Q: The target is a bacterial DUF5615 domain-containing protein: MKFKTDENLPLEVTNMIKRLGHDCLSVRDQNLGGCSDVELIEICNLEHRILVTLDLDFSDIRSYSPNSYAGIIVIRDAIQTIPRLIELTSRAIFLLQTEPIVGLLWIVEESQVRIRGNK

The starting antibody Fv has heavy (H:) and light (L:) chains, each numbered sequentially: VH: QVQLVQSGAEVKKPGSSVKVSCKASGYNFRESVFHWVRQAPGQGLEWIGWIRVESGKTEYNEKFKGKATITADESTNTAYMELSSLRSEDTAVYYCARVTPENLHFYWGQGTLVTVSS VL: DIQMTQSPSTLSASVGDRVTITCRSSQSIENSDDKQLLEWYQQKPGKAPKLLIYKVSTLQSGVPARFSGSGSGTEFTLTISSLQPDDFATYYCFQQHKTKYTFGQGTKVEVK

The two are predicted to dock like this:
């Protein structure tokens, strides 16, 4: 699968996704750090990548309708330690084998994944 | 500690095939990516390919496409690599290595010597 | 696919010497995530490789501080600041690029 991580996710998360055999790019490594949320999601669309982010603004489906994109995964965690983000993100990545993501928004939390979208 | 135990040494004739096994202990076999690496006598390390167990997806070094086939069996917690149409230059030690979300560094098996001679 | 070329292929050195090994990629790596997947391995005869350095410059736990790594773009270096008897071995750089992996050809460090 193809992913893009935003600048707020630790590089350890990006490296984990890559080491699991996925095509993953970070925005900080494409000199896209500091780009707007609109620019980021449009780049993900052009590259056909699932966005993985800590930014809760992407949870607003009125602002970022997920139906036009490969998928949006928002990690929601109060502490955001590297081991915790690895655990949450890897759980989401493994769920992709059985759960739909195209055109949808996933909100990944400690004990659940909430799936939202128009389709 | 995860342990990787590879199958024993093999002696093969040119033109035959070999299947090397790599048995893993522990609970997270499905979460693993297994790599295969070879080293001919007196030579450097060569990456052959990997398998993501959960999906069965593989990737190969271009040099080994059509030569190596990497598989995994969740019922036995075992990864495999099969080499076809063996030639003398395929004589090497073959290593398996494992990666998981919790440990991104290669955990190496002990290696398997495959000798191809007429 | 990226190729990794090490130099020198063989290096003769004495205990106490400063040793530098270079690894060069065949393509400029513009994605810094891929740069951060550059590793250095040590291997002794009959043994599996041992990780020394990952993420270009991060020392693996238990590896002596005399080992260091640096580099960016197409050129990376492993340095041993004062060679010890245990350091006579073959060294490999190792790069992940996208979904594929490549070892350098290796550098044998042998006693002078």
């Amino acid at each position: 699968m193809k992913f893009k991580t935003d600048e707020n996710l630790p590089l350890e998360v990006t490296n984990m996704i890559k080491r699991l055999g996925h095509d993953c790019l970070s925005v900080r490594d494409q000199n896209l750090g500091g780009c707007s949320d609109v620019e980021l999601i449009e780049i993900c669309n052009l590259e056909h990548r699932i966005l993985v982010t800590l930014d809760l603004d992407f949870s607003d489906i009125r602002s970022y309708s997920p139906n036009s994109y490969a998928g949006i995964i928002v990690i929601r965690d109060a502490i955001q330690t590297i081991p915790r983000l690895i655990e949450l993100t890897s759980r989401a990545i493994f769920l992709l084998q059985t759960e739909p993501i195209v055109g949808l928004l996933w909100i990944v939390e400690e004990s659940q994944v909430r799936i939202r979208g128009n389709k | 500690q995860v342990q990787l135990v590879q199958s024993g040494a093999e002696v093969k004739k040119p033109g035959s095939s070999v299947k090397v096994s790599c048995k893993a202990s522990g609970y997270n076999f499905r979460e693993s990516v297994f790599h295969w690496v070879r080293q001919a006598p007196g030579q450097g390390l060569e990456w052959i390919g990997w398998i993501r167990v959960e999906s069965g997806k593989t990737e190969y070094n271009e040099k080994f496409k059509g030569k190596a086939t990497i598989t995994a069996d969740e019922s036995t917690n075992t990864a495999y690599m099969e080499l076809s149409s063996l030639r003398s230059e395929d004589t090497a030690v073959y290593y398996c290595a494992r990666v998981t979300p919790e440990n991104l560094h290669f955990y190496w098996g002990q290696g398997t010597l495959v000798t191809v001679s007429s | 696919d990226i190729q990794m070329t090490q130099s020198p292929s063989t290096l003769s050195a004495s205990v106490g010497d400063r040793v530098t090994i270079t690894c060069r990629s065949s393509q400029s790596i513009e994605n810094s995530d891929d740069k951060q997947l550059l590793e250095w391995y040590q291997q002794k005869p009959g043994k599996a490789p041992k990780l020394l350095i990952y993420k270009v410059s991060t020392l693996q736990s238990g590896v002596p501080a005399r080992f260091s790594g640096s580099g960016s773009g197409t050129e990376f270096t492993l340095t041993i600041s004062s060679l010890q008897p245990d350091d006579f071995a073959t060294y490999y750089c190792f790069q992940q690029h996208k979904t594929k992996y490549t070892f350098g050809q290796g550098t044998k460090v042998e006693v002078k």

A: All structures and binding effects here are computed, not measured, and may be mistaken.

Q: H:Glu54 touches target Phe94 and hydrogen-bonds to target Gln97. Is H:Glu54Tyr predicted to bind less well than the starting design?

A: Yes, far less well. Tyrosine lies against both residues but lacks the hydrogen bond, and a salt bridge between L:Lys55 and target Glu12 disappears. These losses may contribute.

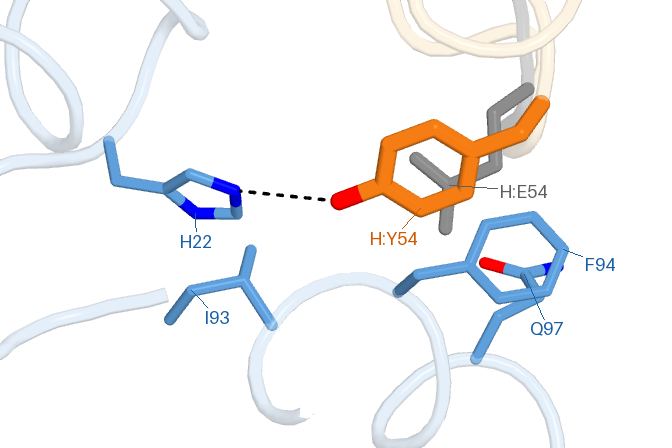
H:Glu54Tyr with target His22, Phe94 and Gln97 (old side chain gray, new orange, target blue). Dashes in these pictures mark polar contacts in a single prediction; some don't hold up in repeat predictions, and the text doesn't count them.

Q: L:Glu39 forms a salt bridge with target Arg19. Would you expect L:Glu39Gln to help engagement?

A: No, it should hinder it greatly, and no reliable binding arrangement emerges. Glutamine is similar in size but neutral, so the charge probably matters.

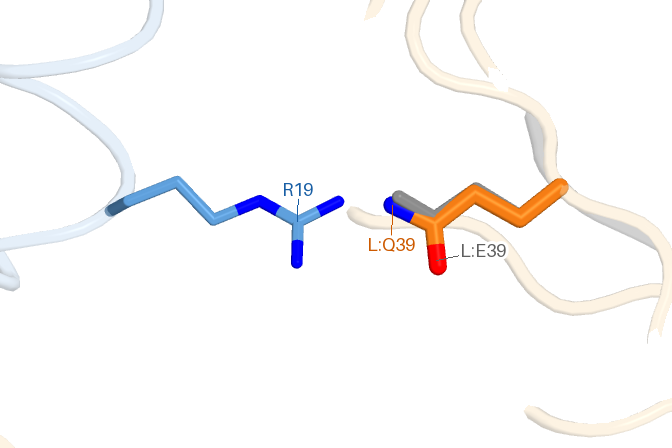
L:Glu39Gln with target Arg19.

Q: H:Trp50 rests on target Gly21. Say we engineer in H:Trp50Thr: gain, loss or no real change?

A: A predicted loss. Threonine makes no lasting contact. Glycine leaves the backbone exposed, and covering it probably takes a broad side chain.

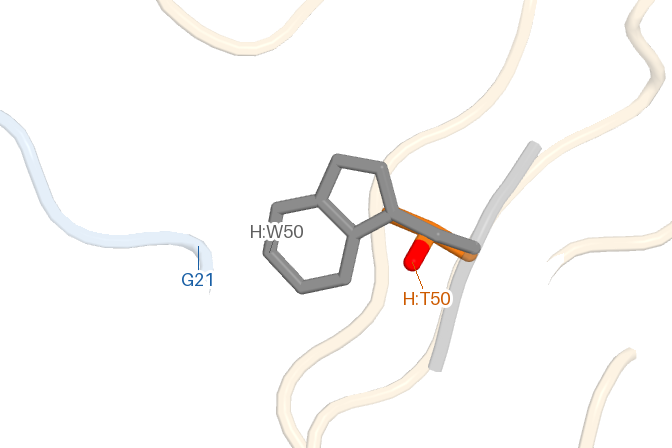
H:Trp50Thr with target Gly21.

Q: H:Glu54 meets target Phe94 and Gln97, L:Asn31 grazes target Asp29, and L:Leu37 touches target Asn15. Does H:Glu54Phe + L:Asn31Ser + L:Leu37Ser retain, exceed or fall short of the starting design's binding?

A: It is predicted to fall far short. The model cannot place it reliably, and no single mutation can be blamed.

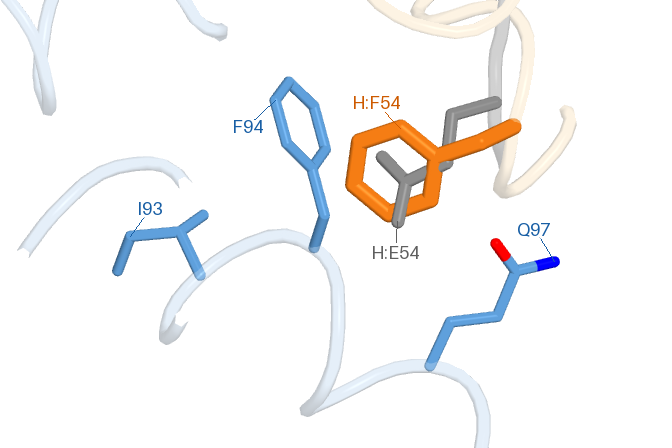
H:Glu54Phe with target Ile93, Phe94 and Gln97.

Q: H:Arg52 hydrogen-bonds to the backbone of target Leu20. Does H:Arg52Lys bind less well?

A: Yes, far less well in the prediction, with no dependable placement. Lysine keeps the charge, so arginine's reach and multiple hydrogen-bond donors likely count.

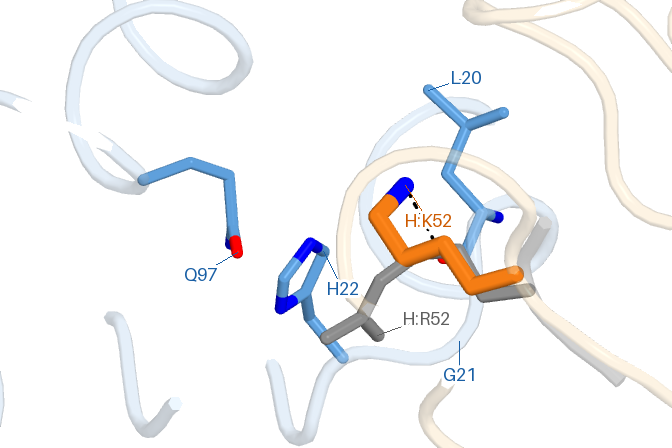
H:Arg52Lys with target Leu20, Gly21 and His22.

Q: L:Asp33 hydrogen-bonds to target Ser26 and Asp29, L:Leu37 touches target Asn15, and L:Tyr101 brushes target Arg19. Would you expect L:Asp33Tyr + L:Leu37Asp + L:Tyr101His to help?

A: No, it should hinder binding severely. The modelled complex is too uncertain to show why.

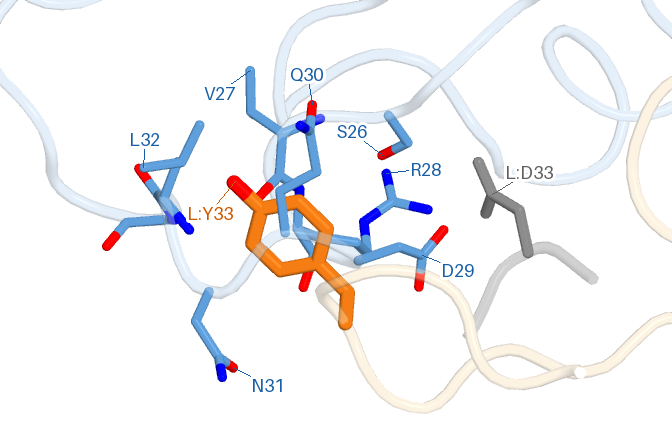
L:Asp33Tyr with target Ser26, Arg28 and Asp29.

Q: H:Glu54 contacts target Phe94 and Gln97, H:Val99 hardly reaches target Arg19, and L:Leu37 touches target Asn15. Say we make H:Glu54Tyr + H:Val99Ile + L:Leu37Gln: gain, loss or no change?

A: A predicted gain, and this becomes the working design. H:Tyr54 hydrogen-bonds to target His22, the larger H:Ile99 packs against Arg19, and L:Gln37 hydrogen-bonds to Asn15 and Arg19. An amide plausibly suits these polar neighbors better than leucine. H:Glu54Tyr fared badly alone, so the credit belongs to the combination.

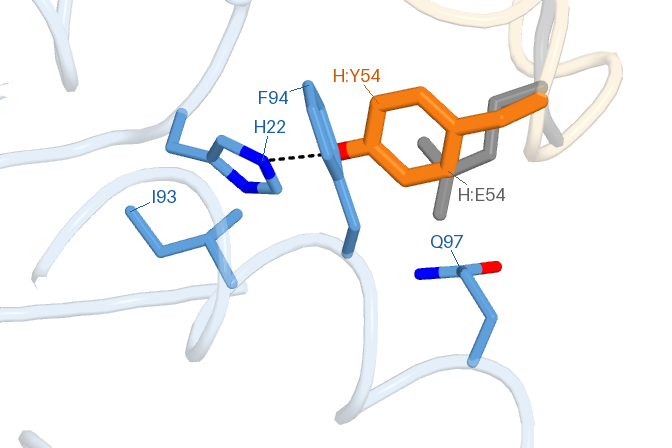
H:Glu54Tyr with target His22, Phe94 and Gln97.

Q: H:Arg52 hydrogen-bonds to the target backbone at Leu20 and Gly21, H:Tyr54 to target His22, and L:Ser32 to target Asp29. Does H:Arg52Tyr + H:Tyr54Arg + L:Ser32Thr retain, exceed or fall short of the working design's binding?

A: It falls far short in the model, with no trustworthy placement. Losing H:Arg52 is a plausible cause, though not an isolated one.

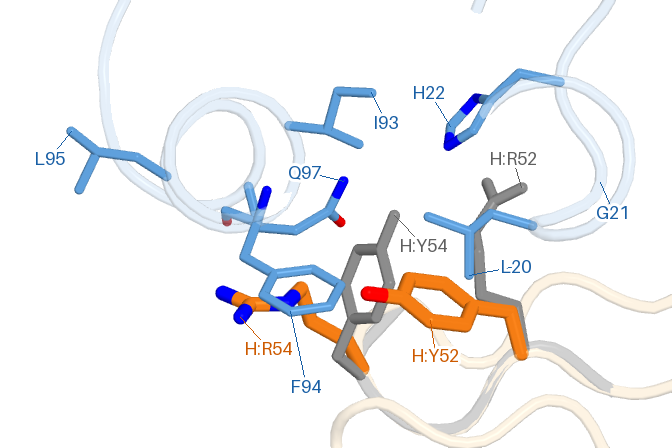
H:Arg52Tyr and H:Tyr54Arg with target Leu20, His22 and Phe94.

Q: L:Gln96 hydrogen-bonds to target Arg19 and the backbone of target Lys18. Does L:Gln96Tyr bind less well than the working design?

A: No, it is predicted to bind better, and is carried forward. Tyrosine keeps the backbone bond and lies against both residues. Its ring probably suits their long side chains, outweighing losses such as the salt bridge from L:Asp34 to Lys18.

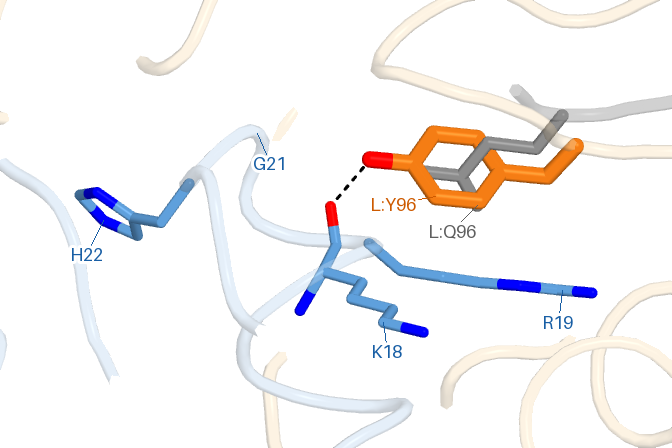
L:Gln96Tyr with target Lys18 and Arg19.

Q: H:Ile99 packs against target Arg19, while L:Gln36 and, faintly, L:Ser32 touch target Leu11. Would you expect H:Ile99Val + L:Ser32Asp + L:Gln36Asp to help?

A: No, it should hinder engagement. H:Val99 only skims Arg19, L:Asp36 loses contact, and L:Asp32 sits near target Asp29. Reduced packing and like-charge repulsion may both contribute.

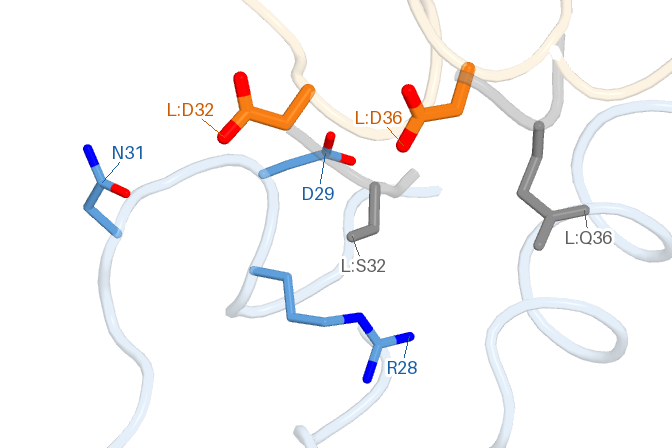
L:Ser32Asp and L:Gln36Asp with target Arg28, Asp29 and Asn31.

Q: H:Arg30 leans on target Phe94. Say we introduce H:Arg30Ile: gain, loss or no change?

A: A computed loss. Isoleucine still touches Phe94, so the contacts offer no explanation.

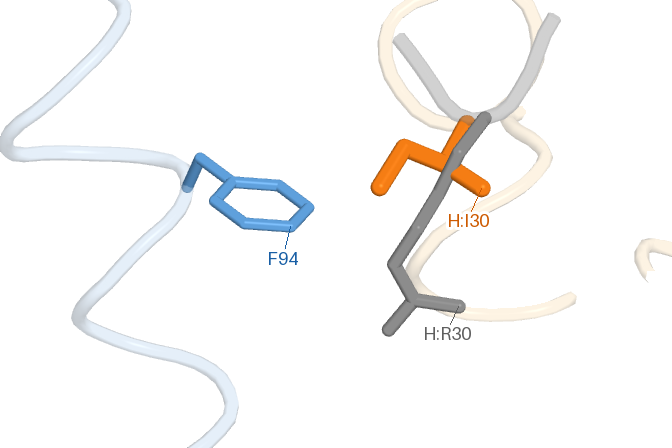
H:Arg30Ile with target Phe94.

Q: At that same Phe94 contact, does H:Arg30Met retain, exceed or fall short of the working design's binding?

A: It is predicted to fall far short. Methionine also touches Phe94, but L:Gln37 and L:Tyr96 lose hydrogen bonds to the target. Both replacements suggest that arginine supplies something beyond nonpolar contact.

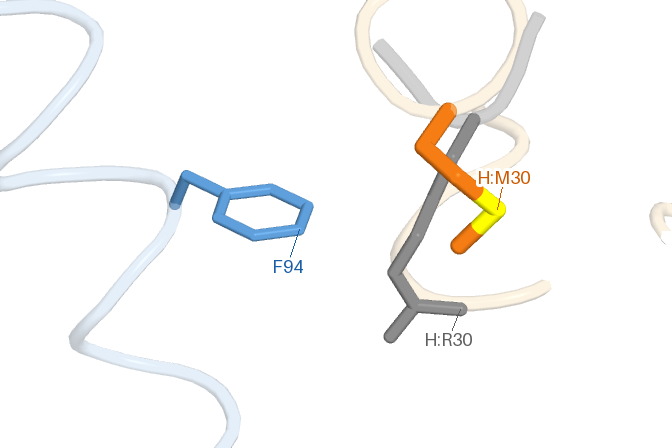
H:Arg30Met with target Phe94.

Q: H:Arg52 bonds to the target backbone, H:Glu102 grazes target Ile86 and Ser90, and L:Glu39 pairs with target Arg19. Does H:Arg52Asn + H:Glu102His + L:Glu39Gln bind less well?

A: Yes, far less well by prediction, and its position is unresolved. That fits the earlier single mutations at H:Arg52 and L:Glu39, leaving the effect of H:Glu102His unknown.

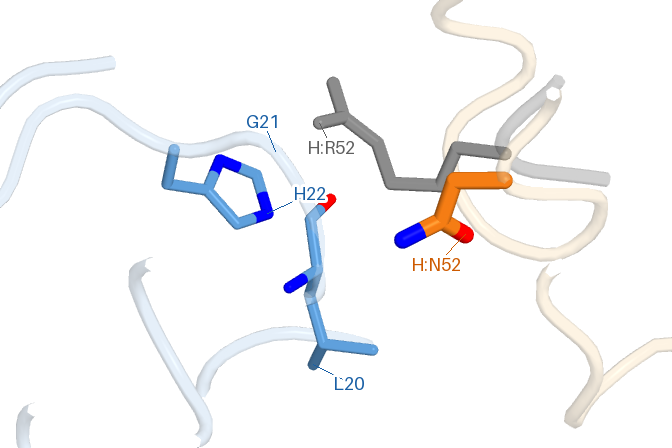
H:Arg52Asn with target Leu20, Gly21 and His22.

Q: L:Asp34 has no stable target contact in the working design. Would you expect L:Asp34Ser to help?

A: No, it should hurt considerably. Serine makes no stable contact either, and L:Tyr96 loses its backbone bond to target Lys18. The aspartate pairs with Lys18 in some other candidates, so its charge may matter, but the cause is unclear.

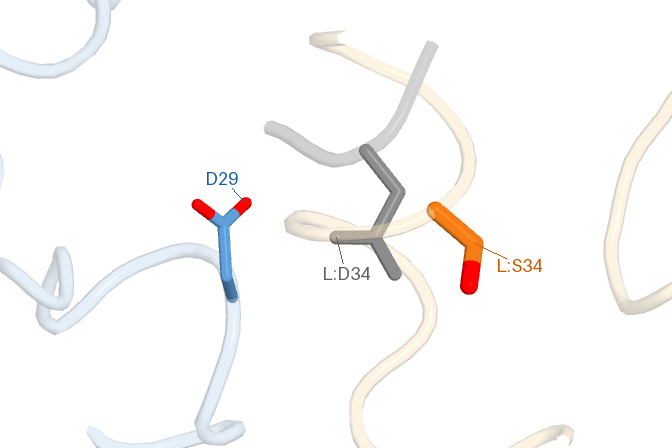
L:Asp34Ser with target Asp29.

Q: H:Lys57 also lacks a steady target contact. Say we make H:Lys57Asn: gain, loss or no change?

A: A predicted gain, giving a new working design. Asparagine makes no steady contact either. Elsewhere, L:Ser32 and L:Asp33 gain backbone hydrogen bonds with target Asp29, while L:Tyr96 loses its bond to Lys18. Any benefit seems indirect.

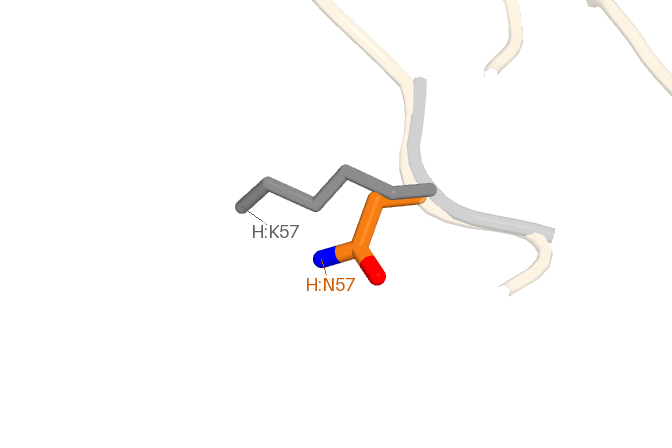
H:Lys57Asn, with no target residue close enough to draw.

Q: L:Tyr96 now rests against target Lys18. Does L:Tyr96Trp retain, exceed or fall short of the working design's binding?

A: It roughly retains it in the prediction, so tyrosine stays. Tryptophan lies against target Arg19 instead, and hydrogen bonds are gained and lost elsewhere. Either ring seems to fit.

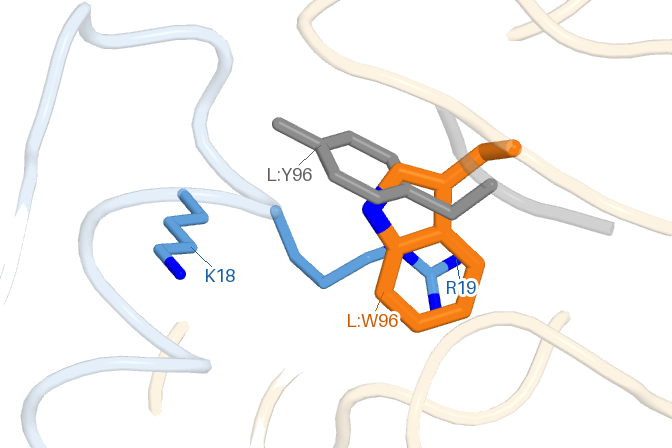
L:Tyr96Trp with target Lys18 and Arg19.

Q: H:Leu104 packs against target Asn15, Met16 and Arg19. Does H:Leu104Arg bind less well?

A: Yes, it is modelled as far weaker. The antibody docks differently, with the arginine against target Ile79. A long, positive side chain probably fits poorly beside Met16 and Arg19.

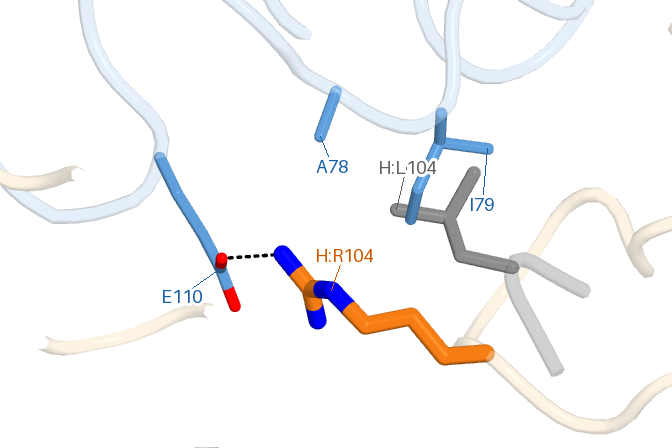
H:Leu104Arg with target Ala78, Ile79 and Glu110.

Q: Which design is best overall?

A: The one carrying H:Glu54Tyr + H:Lys57Asn + H:Val99Ile + L:Leu37Gln + L:Gln96Tyr. It has a confidently modelled interface and is predicted to bind far better than the start: VH: QVQLVQSGAEVKKPGSSVKVSCKASGYNFRESVFHWVRQAPGQGLEWIGWIRVYSGNTEYNEKFKGKATITADESTNTAYMELSSLRSEDTAVYYCARITPENLHFYWGQGTLVTVSS VL: DIQMTQSPSTLSASVGDRVTITCRSSQSIENSDDKQQLEWYQQKPGKAPKLLIYKVSTLQSGVPARFSGSGSGTEFTLTISSLQPDDFATYYCFQYHKTKYTFGQGTKVEVK

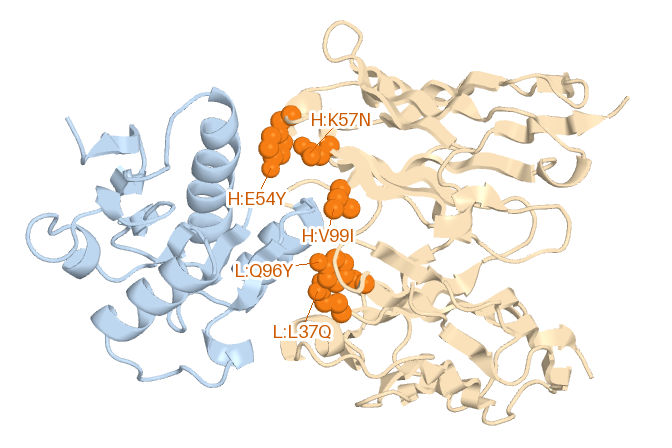
The final complex, with the target pale blue, the binder pale orange and mutated side chains as orange spheres.

Q: What does this target want from a binder?

A: The predictions favor surrounding target Arg19 and its helix: a negative charge at L:39, an aromatic ring at L:96, and leucine at H:104, with H:Pro101 covering target Met16, Leu20 and Phe94. The target's Leu20 to His22 stretch suits arginine at H:52 and bulky tryptophan at H:50. H:Tyr54, H:Ile99 and L:Gln37 are favored as a set, adding hydrogen bonds and packing.

Away from that core, the predictions favor keeping H:Arg30 and L:Asp34 and placing asparagine at H:57, for reasons the contacts leave unclear. They argue against neutralizing L:Glu39, replacing H:Arg52 even with lysine, shrinking H:Trp50, making H:30 nonpolar, or putting arginine at H:104.